# Minibinder interface with a putative 3-methyladenine DNA glycosylase

The target was a putative bacterial 3-methyladenine DNA glycosylase.

Target sequence: MGRVLTKKFFDRSTIKVSKELLGKFLVRKDGRKTISATITEVEAYVGQRDLASHASRGKTERTKVMFGKPGQWYVYLIYGMYCCLNIVTEREEYPAAILIRGVEGISGPGRVCKYFKINKKLNEKQANKKTGLWIEDRGIKINPVRGKTSKTSAAPPARASNEVNPRSIKRGKRVGVDYAGAWKHKLWRFYL

Starting binder sequence: NMTLAEIAAYSAKERREIRAFYMGKYNALKAQGGSEKELARVLDNMRSSFRNDEVEVEDMVDAR

Backbone model:
Amino acid sequence: MGRVLTKKFFDRSTIKVSKELLGKFLVRKDGRKTISATITEVEAYVGQRDLASHASRGKTERTKVMFGKPGQWYVYLIYGMYCCLNIVTEREEYPAAILIRGVEGISGPGRVCKYFKINKKLNEKQANKKTGLWIEDRGIKINPVRGKTSKTSAAPPARASNEVNPRSIKRGKRVGVDYAGAWKHKLWRFYL
Amino acid sequence: NMTLAEIAAYSAKERREIRAFYMGKYNALKAQGGSEKELARVLDNMRSSFRNDEVEVEDMVDAR
Repeated sequence: MGRVLTKKFFDRSTIKVSKELLGKFLVRKDGRKTISATITEVEAYVGQRDLASHASRGKTERTKVMFGKPGQWYVYLIYGMYCCLNIVTEREEYPAAILIRGVEGISGPGRVCKYFKINKKLNEKQANKKTGLWIEDRGIKINPVRGKTSKTSAAPPARASNEVNPRSIKRGKRVGVDYAGAWKHKLWRFYL
Repeated sequence: NMTLAEIAAYSAKERREIRAFYMGKYNALKAQGGSEKELARVLDNMRSSFRNDEVEVEDMVDAR
């Protein structure tokens, strides 16, 4: 049984939470049906100075959730029809969030929302079982992003035959943020 | 292989701009009679920005 991620988990550095969300499970319960999938691609939007963030335009009715308590969902429409699912991070009044762009087998934030039957009614709701949309830690190990190859003389030998080869975090530029000036170049998209 | 500049969350210019932004908010709030608690929260938010930068640098440079 997986461990539900709570407000405390999301009340940390957005970049750190972004990397740690990879390999966690997005879980949706809608009525009696429960579906889940491994989170495989996310994007970080950090602070009011991030020109790619909705928060760069200030605190509005749309963006106020980003300035609120960590662990809330931020759901909005693009093109009038596709939902994008974000989870709010960091302390109140510091606007930050993580966009869920992909889960195993499904790429694209709109497609993720369609698969999980996510709509704007979930906006501003806490990520928990009561809401019916939450994130679980199910023990999937993911290798962190490194700037250098990290090898130690204590790394060998390989573990026993039941050892799993963990996937590694890759990083790149965020998608669709050409309007963000120099901020379009931040490597704040993390994926498996 | 990423360089030190590539792993930092912010350039030196960006760090100066972030600091100026939050110091501007701090000074405006102080002029409006903001409490010490409210002023401290503005500074804490500035530190949150730099905390994200520190996490990136620590993860990429200090692998030992």

All structures and binding outcomes here were computed, and none was checked by experiment.

## Helix 2 along target Ser13 and the Glu90–Tyr94 loop

Val55Asp, in binder helix 2, greatly improved predicted binding. Valine had made no steady target contact, whereas aspartate hydrogen-bonded to target Ser13 and rested against Ile15, suggesting that this spot suited a hydrogen-bond acceptor. The pose also shifted, bringing binder Tyr10 and Glu56 to target Lys186, so the benefit may not have been purely local. This variant became the current lead.

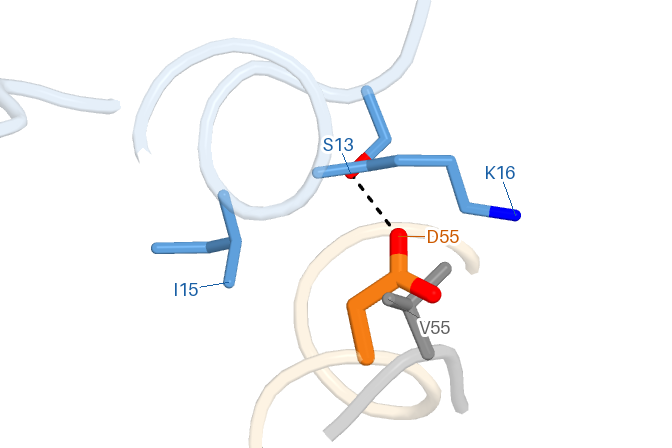
Val55Asp, with the old side chain in gray, the new one in orange and target Ser13, Ile15 and Lys16 in blue. Dashes in these pictures mark polar contacts in a single prediction; the description keeps to bonds found in a majority of the models.

Ser48Phe, two turns earlier, reduced predicted binding. The ring kept serine's contact with target Tyr94 and also reached Arg91, but binder Arg41 and Asn45 lost their hydrogen bonds to that arginine, perhaps outweighing the added packing.

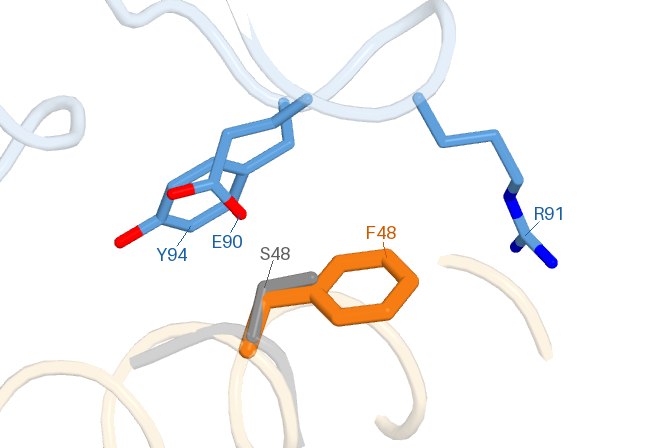
Ser48Phe beside target Glu90, Arg91 and Tyr94.

With Asn45Asp, predicted binding was reduced. Asparagine had hydrogen-bonded to target Arg91 and the Glu93 backbone. Aspartate formed a salt bridge with Arg91 but lost the backbone bond, plausibly because a carboxylate lacks the amide's hydrogen-bond donor.

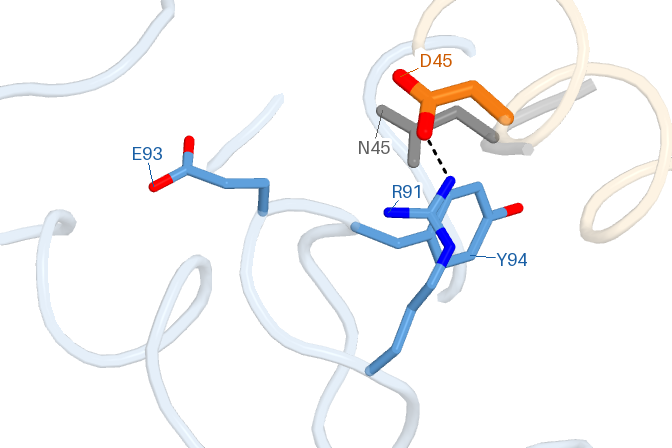
Asn45Asp with target Arg91, Glu93 and Tyr94.

Arg41Thr/Ser48Phe reduced predicted binding. Threonine stayed against target Glu93 and removed a positive charge near Arg91, but gave up a backbone hydrogen bond to it. Binder Phe48 again covered target Arg91 and Tyr94. Easing the repulsion was apparently not enough to make the ring worthwhile.

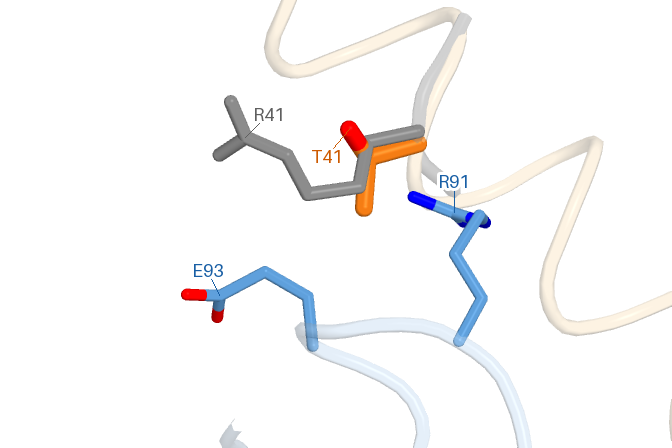
Arg41Thr next to target Arg91 and Glu93.

## The two helices around target Gln48, Arg49 and Arg91

Phe21Val, in helix 1, sharply reduced predicted binding. Phenylalanine had lain against target Gln48 and Arg49, while valine only grazed Arg49. Binder Lys25 also lost its hydrogen bond to target Gln48, so the broad ring probably helped seat this part of the helix.

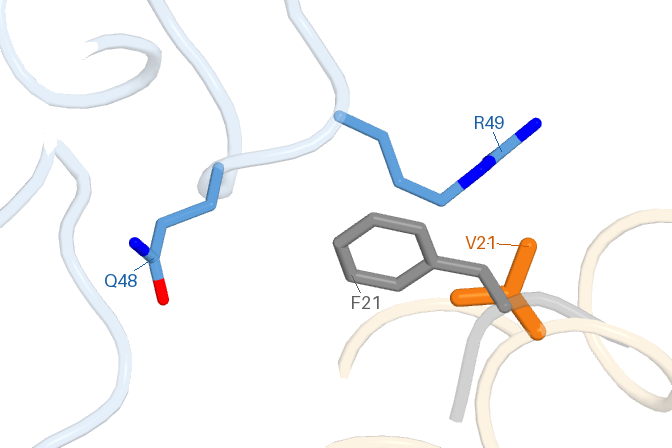
Phe21Val facing target Gln48 and Arg49.

For Glu14Ala/Ser48Arg, with one mutation in each helix, predicted binding was greatly reduced. Alanine could not keep glutamate's salt bridge to target Lys186. The new arginine paired with target Asp11 and Glu90 but sat near the positive Arg91. Either the lost bridge or the repulsion could have been responsible.

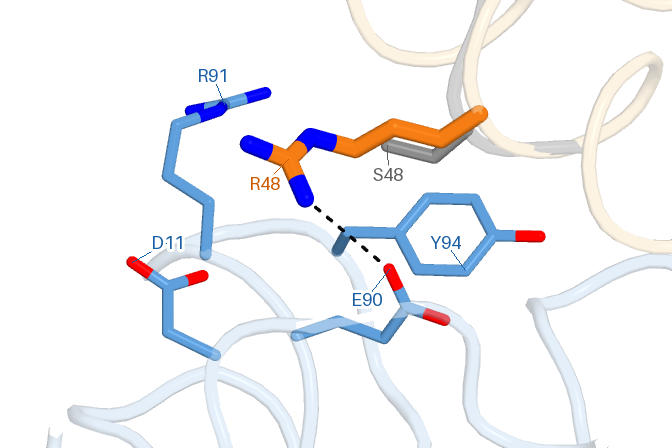
Ser48Arg among target Asp11, Glu90, Arg91 and Tyr94.

Lys25Glu, a charge reversal in helix 1, strongly reduced predicted binding. Lysine had hydrogen-bonded to target Gln48, and glutamate cannot stand in as a donor. That explanation remained tentative because the variant could not be placed reliably on the target.

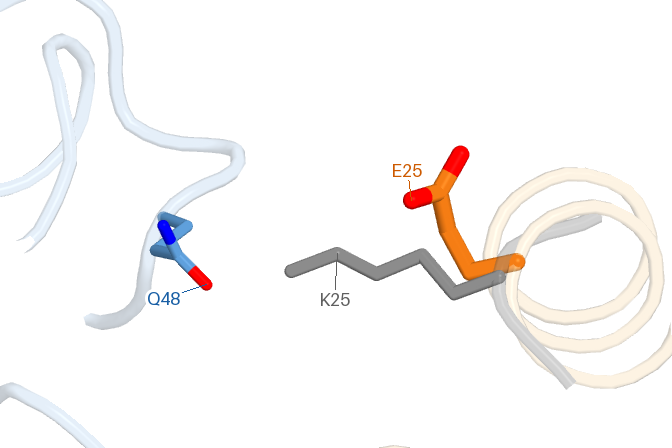
Lys25Glu near target Gln48, with the variant overlaid on the earlier design's pose.

Asp44Met, in helix 2, left predicted binding essentially unchanged. Methionine still lay against target Arg91, with a backbone hydrogen bond replacing aspartate's salt bridge, so that charge pair seemed dispensable. The current lead still carried only Val55Asp.

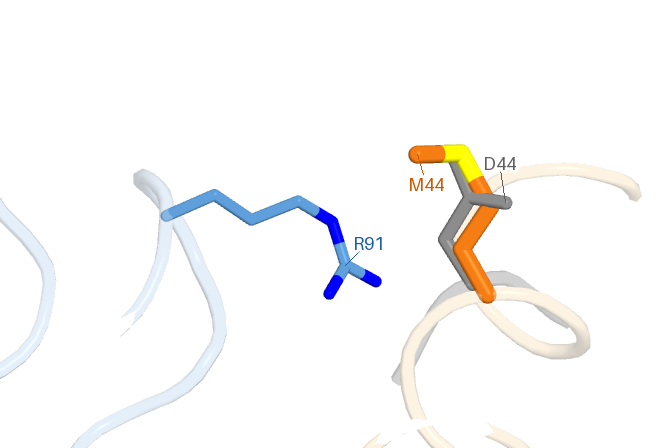
Asp44Met alongside target Arg91.

## Target Arg49, Lys186 and Trp188

Ile18Lys/Glu56Asp greatly reduced predicted binding. In helix 1, lysine kept isoleucine's contact with target Arg49 but brought a positive charge to it. In helix 2, the shorter acid left target Lys186 for Arg171 and hydrogen-bonded to Trp188. Binder Arg41 and Asn45 also lost their bonds to target Arg91. The effects of the two mutations could not be separated.

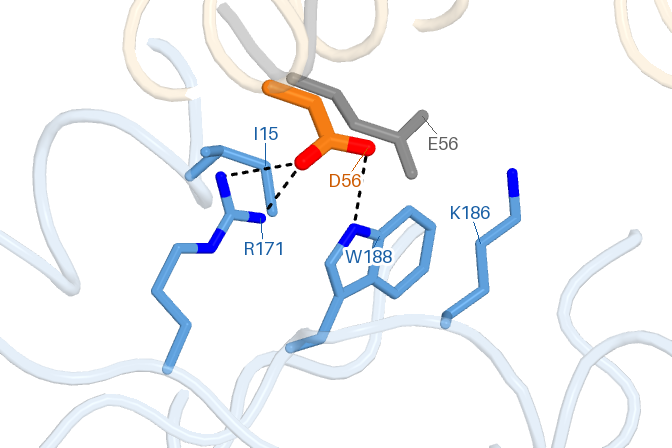
Glu56Asp with target Ile15, Arg171, Lys186 and Trp188.

With Tyr10Glu/Glu17Ser, both in helix 1, predicted binding was sharply reduced. Position 10 lost its hydrogen bond to target Lys186 and found no steady replacement. Serine made only a hydrogen bond to target Arg49, where glutamate had formed a salt bridge. Either loss may have loosened the helix from these basic residues.

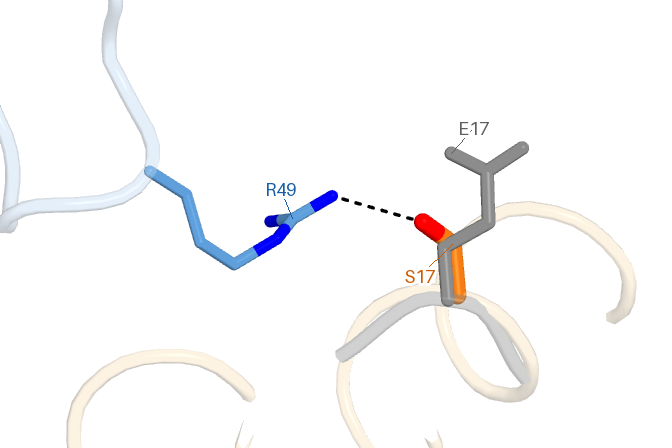
Glu17Ser opposite target Arg49.

Glu56Val reduced predicted binding. Valine kept the contact with target Trp188 and added Ile15, but the salt bridge to Lys186 was gone. Extra hydrophobic contact seemed a poor substitute for that charge pair.

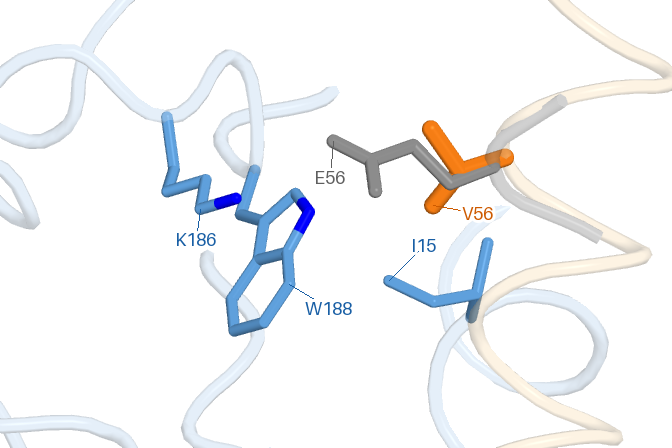
Glu56Val near target Ile15, Lys186 and Trp188.

## Helix 2 and the surrounding target loops

Ser48Phe/Asp53Leu greatly improved predicted binding. Phenylalanine again extended serine's contact with target Tyr94 to Arg91, while binder Arg51 settled against target Arg12 and Ser13 and paired with Glu90. Since Ser48Phe alone had set back the same lead, the difference lay with Asp53Leu, at least in the presence of the ring.

Neither residue at position 53 touched the target steadily, so direct contacts did not explain the gain. Leucine favors helices more than aspartate does and may have steadied helix 2. This variant, which retained Val55Asp, became the current lead.

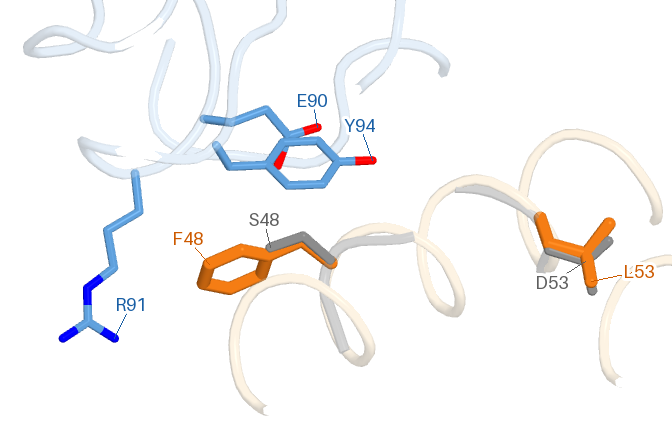
Ser48Phe/Asp53Leu with target Glu90, Arg91 and Tyr94.

After Arg41Thr/Asp59Val, predicted binding was about unchanged. Threonine preserved the contact with target Glu93. Valine gave up aspartate's salt bridge to target Lys19 but stayed against Lys19 and Arg171 and reached Val145, possibly an even trade. Neither mutation was carried forward.

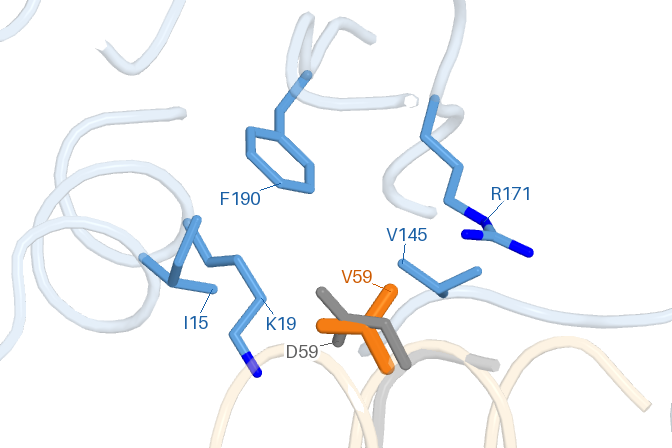
Asp59Val among target Ile15, Lys19, Val145, Arg171 and Phe190.

Arg51Ile made no appreciable difference to predicted binding and was not kept. Isoleucine only brushed target Ser13, losing arginine's contact with Arg12 and its salt bridge to Glu90. Those interactions therefore seemed to contribute little to the current lead's advantage.

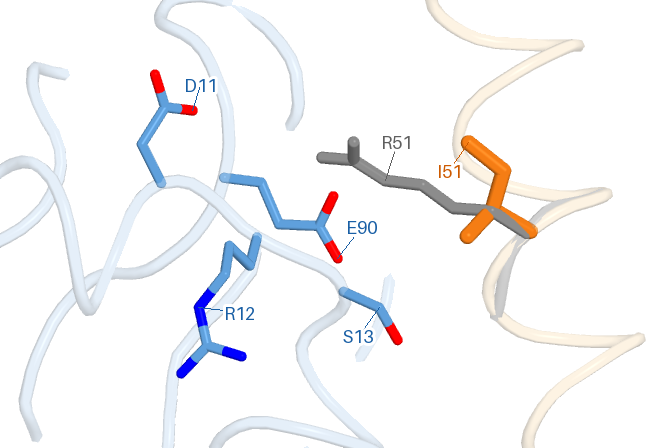
Arg51Ile beside target Asp11, Arg12, Ser13 and Glu90.

Phe21Glu/Asn45Tyr strongly reduced predicted binding. Glutamate gained a salt bridge to target Arg49, and tyrosine bonded to the target backbone at Glu92 as well as Glu93. However, binder Lys25 lost target Gln48, and binder Asp55 lost its salt bridge to target Lys16. The parallel with Phe21Val suggested a cost for removing the ring at 21, though the bulky tyrosine may have contributed too.

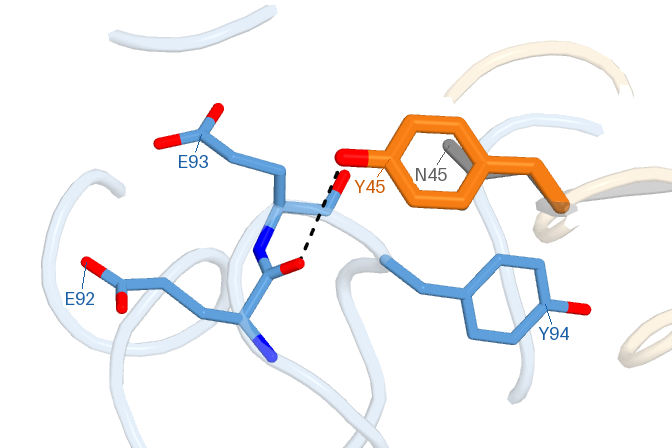
Asn45Tyr along target Glu92, Glu93 and Tyr94.

With Arg41Leu/Ser49Val, predicted binding was greatly reduced. Arginine had rested on target Glu93, and serine had hydrogen-bonded to Tyr94, which valine's side chain cannot do. No dependable model of the complex emerged, leaving the new contacts and the cause uncertain.

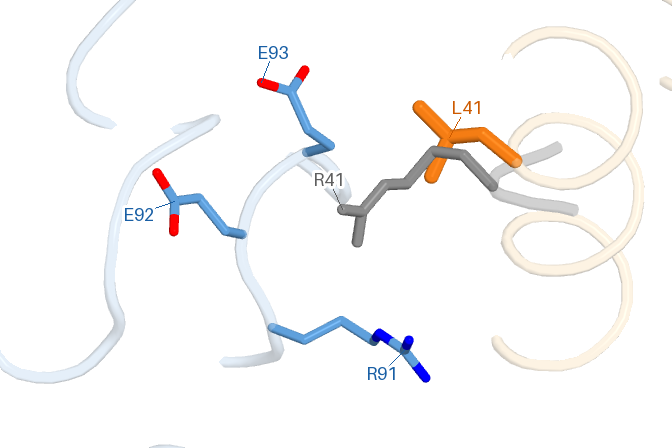
Arg41Leu with target Arg91, Glu92 and Glu93.

Lys25Ser/Phe48Gln reduced predicted binding. The short serine no longer reached target Gln48. Glutamine stayed against target Tyr94 and hydrogen-bonded to Glu90, but lacked the ring's contact with Arg91. Lost reach in helix 1, lost packing in helix 2 or both could have mattered.

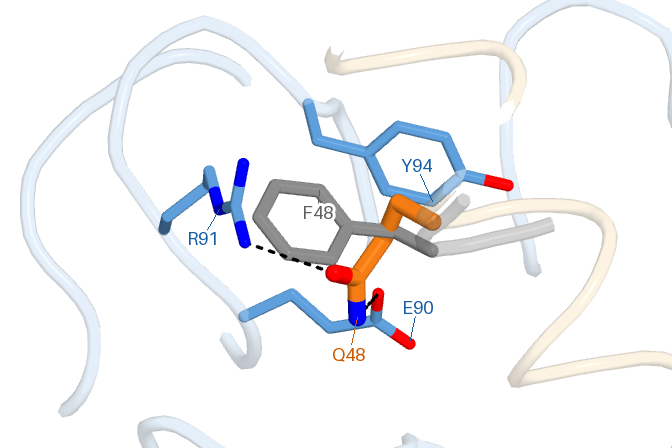
Phe48Gln facing target Glu90, Arg91 and Tyr94.

## The whole interface

The best design was Ser48Phe/Asp53Leu/Val55Asp, with a confidently modelled interface and greatly improved predicted binding over the start.

Final binder sequence: NMTLAEIAAYSAKERREIRAFYMGKYNALKAQGGSEKELARVLDNMRFSFRNLEDEVEDMVDAR

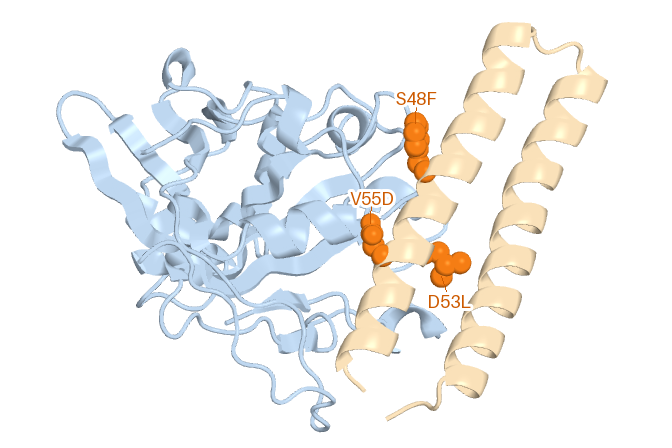
The final complex, with the target in pale blue, the binder in pale orange and the side chains that differ from the start as orange spheres.

On binder helix 2, the predictions favored Asp55 beside target Ser13, Glu56 reaching target Lys186, and an amide at 45 for the target Glu93 backbone. Phe48 against target Arg91 and Tyr94 was favored only together with binder Leu53. Binder Asn52, never varied, bonded to target Ser13, Glu90 and the Thr14–Ile15 backbone.

On helix 1, they favored an aromatic ring at 21 against target Arg49 and lysine at 25 for target Gln48. Paired mutations gave weaker grounds for keeping binder Tyr10 and Glu14 at target Lys186, binder Glu17 and Ile18 at target Arg49, and, on helix 2, Ser49 at target Tyr94.

Binder positions 44, 51 and 59 tolerated the hydrophobic replacements tried, the last alongside Arg41Thr. The predictions argued against removing the ring at 21, placing an acid at 25 or 45, or trading the salt bridge at 56 for hydrophobic contact.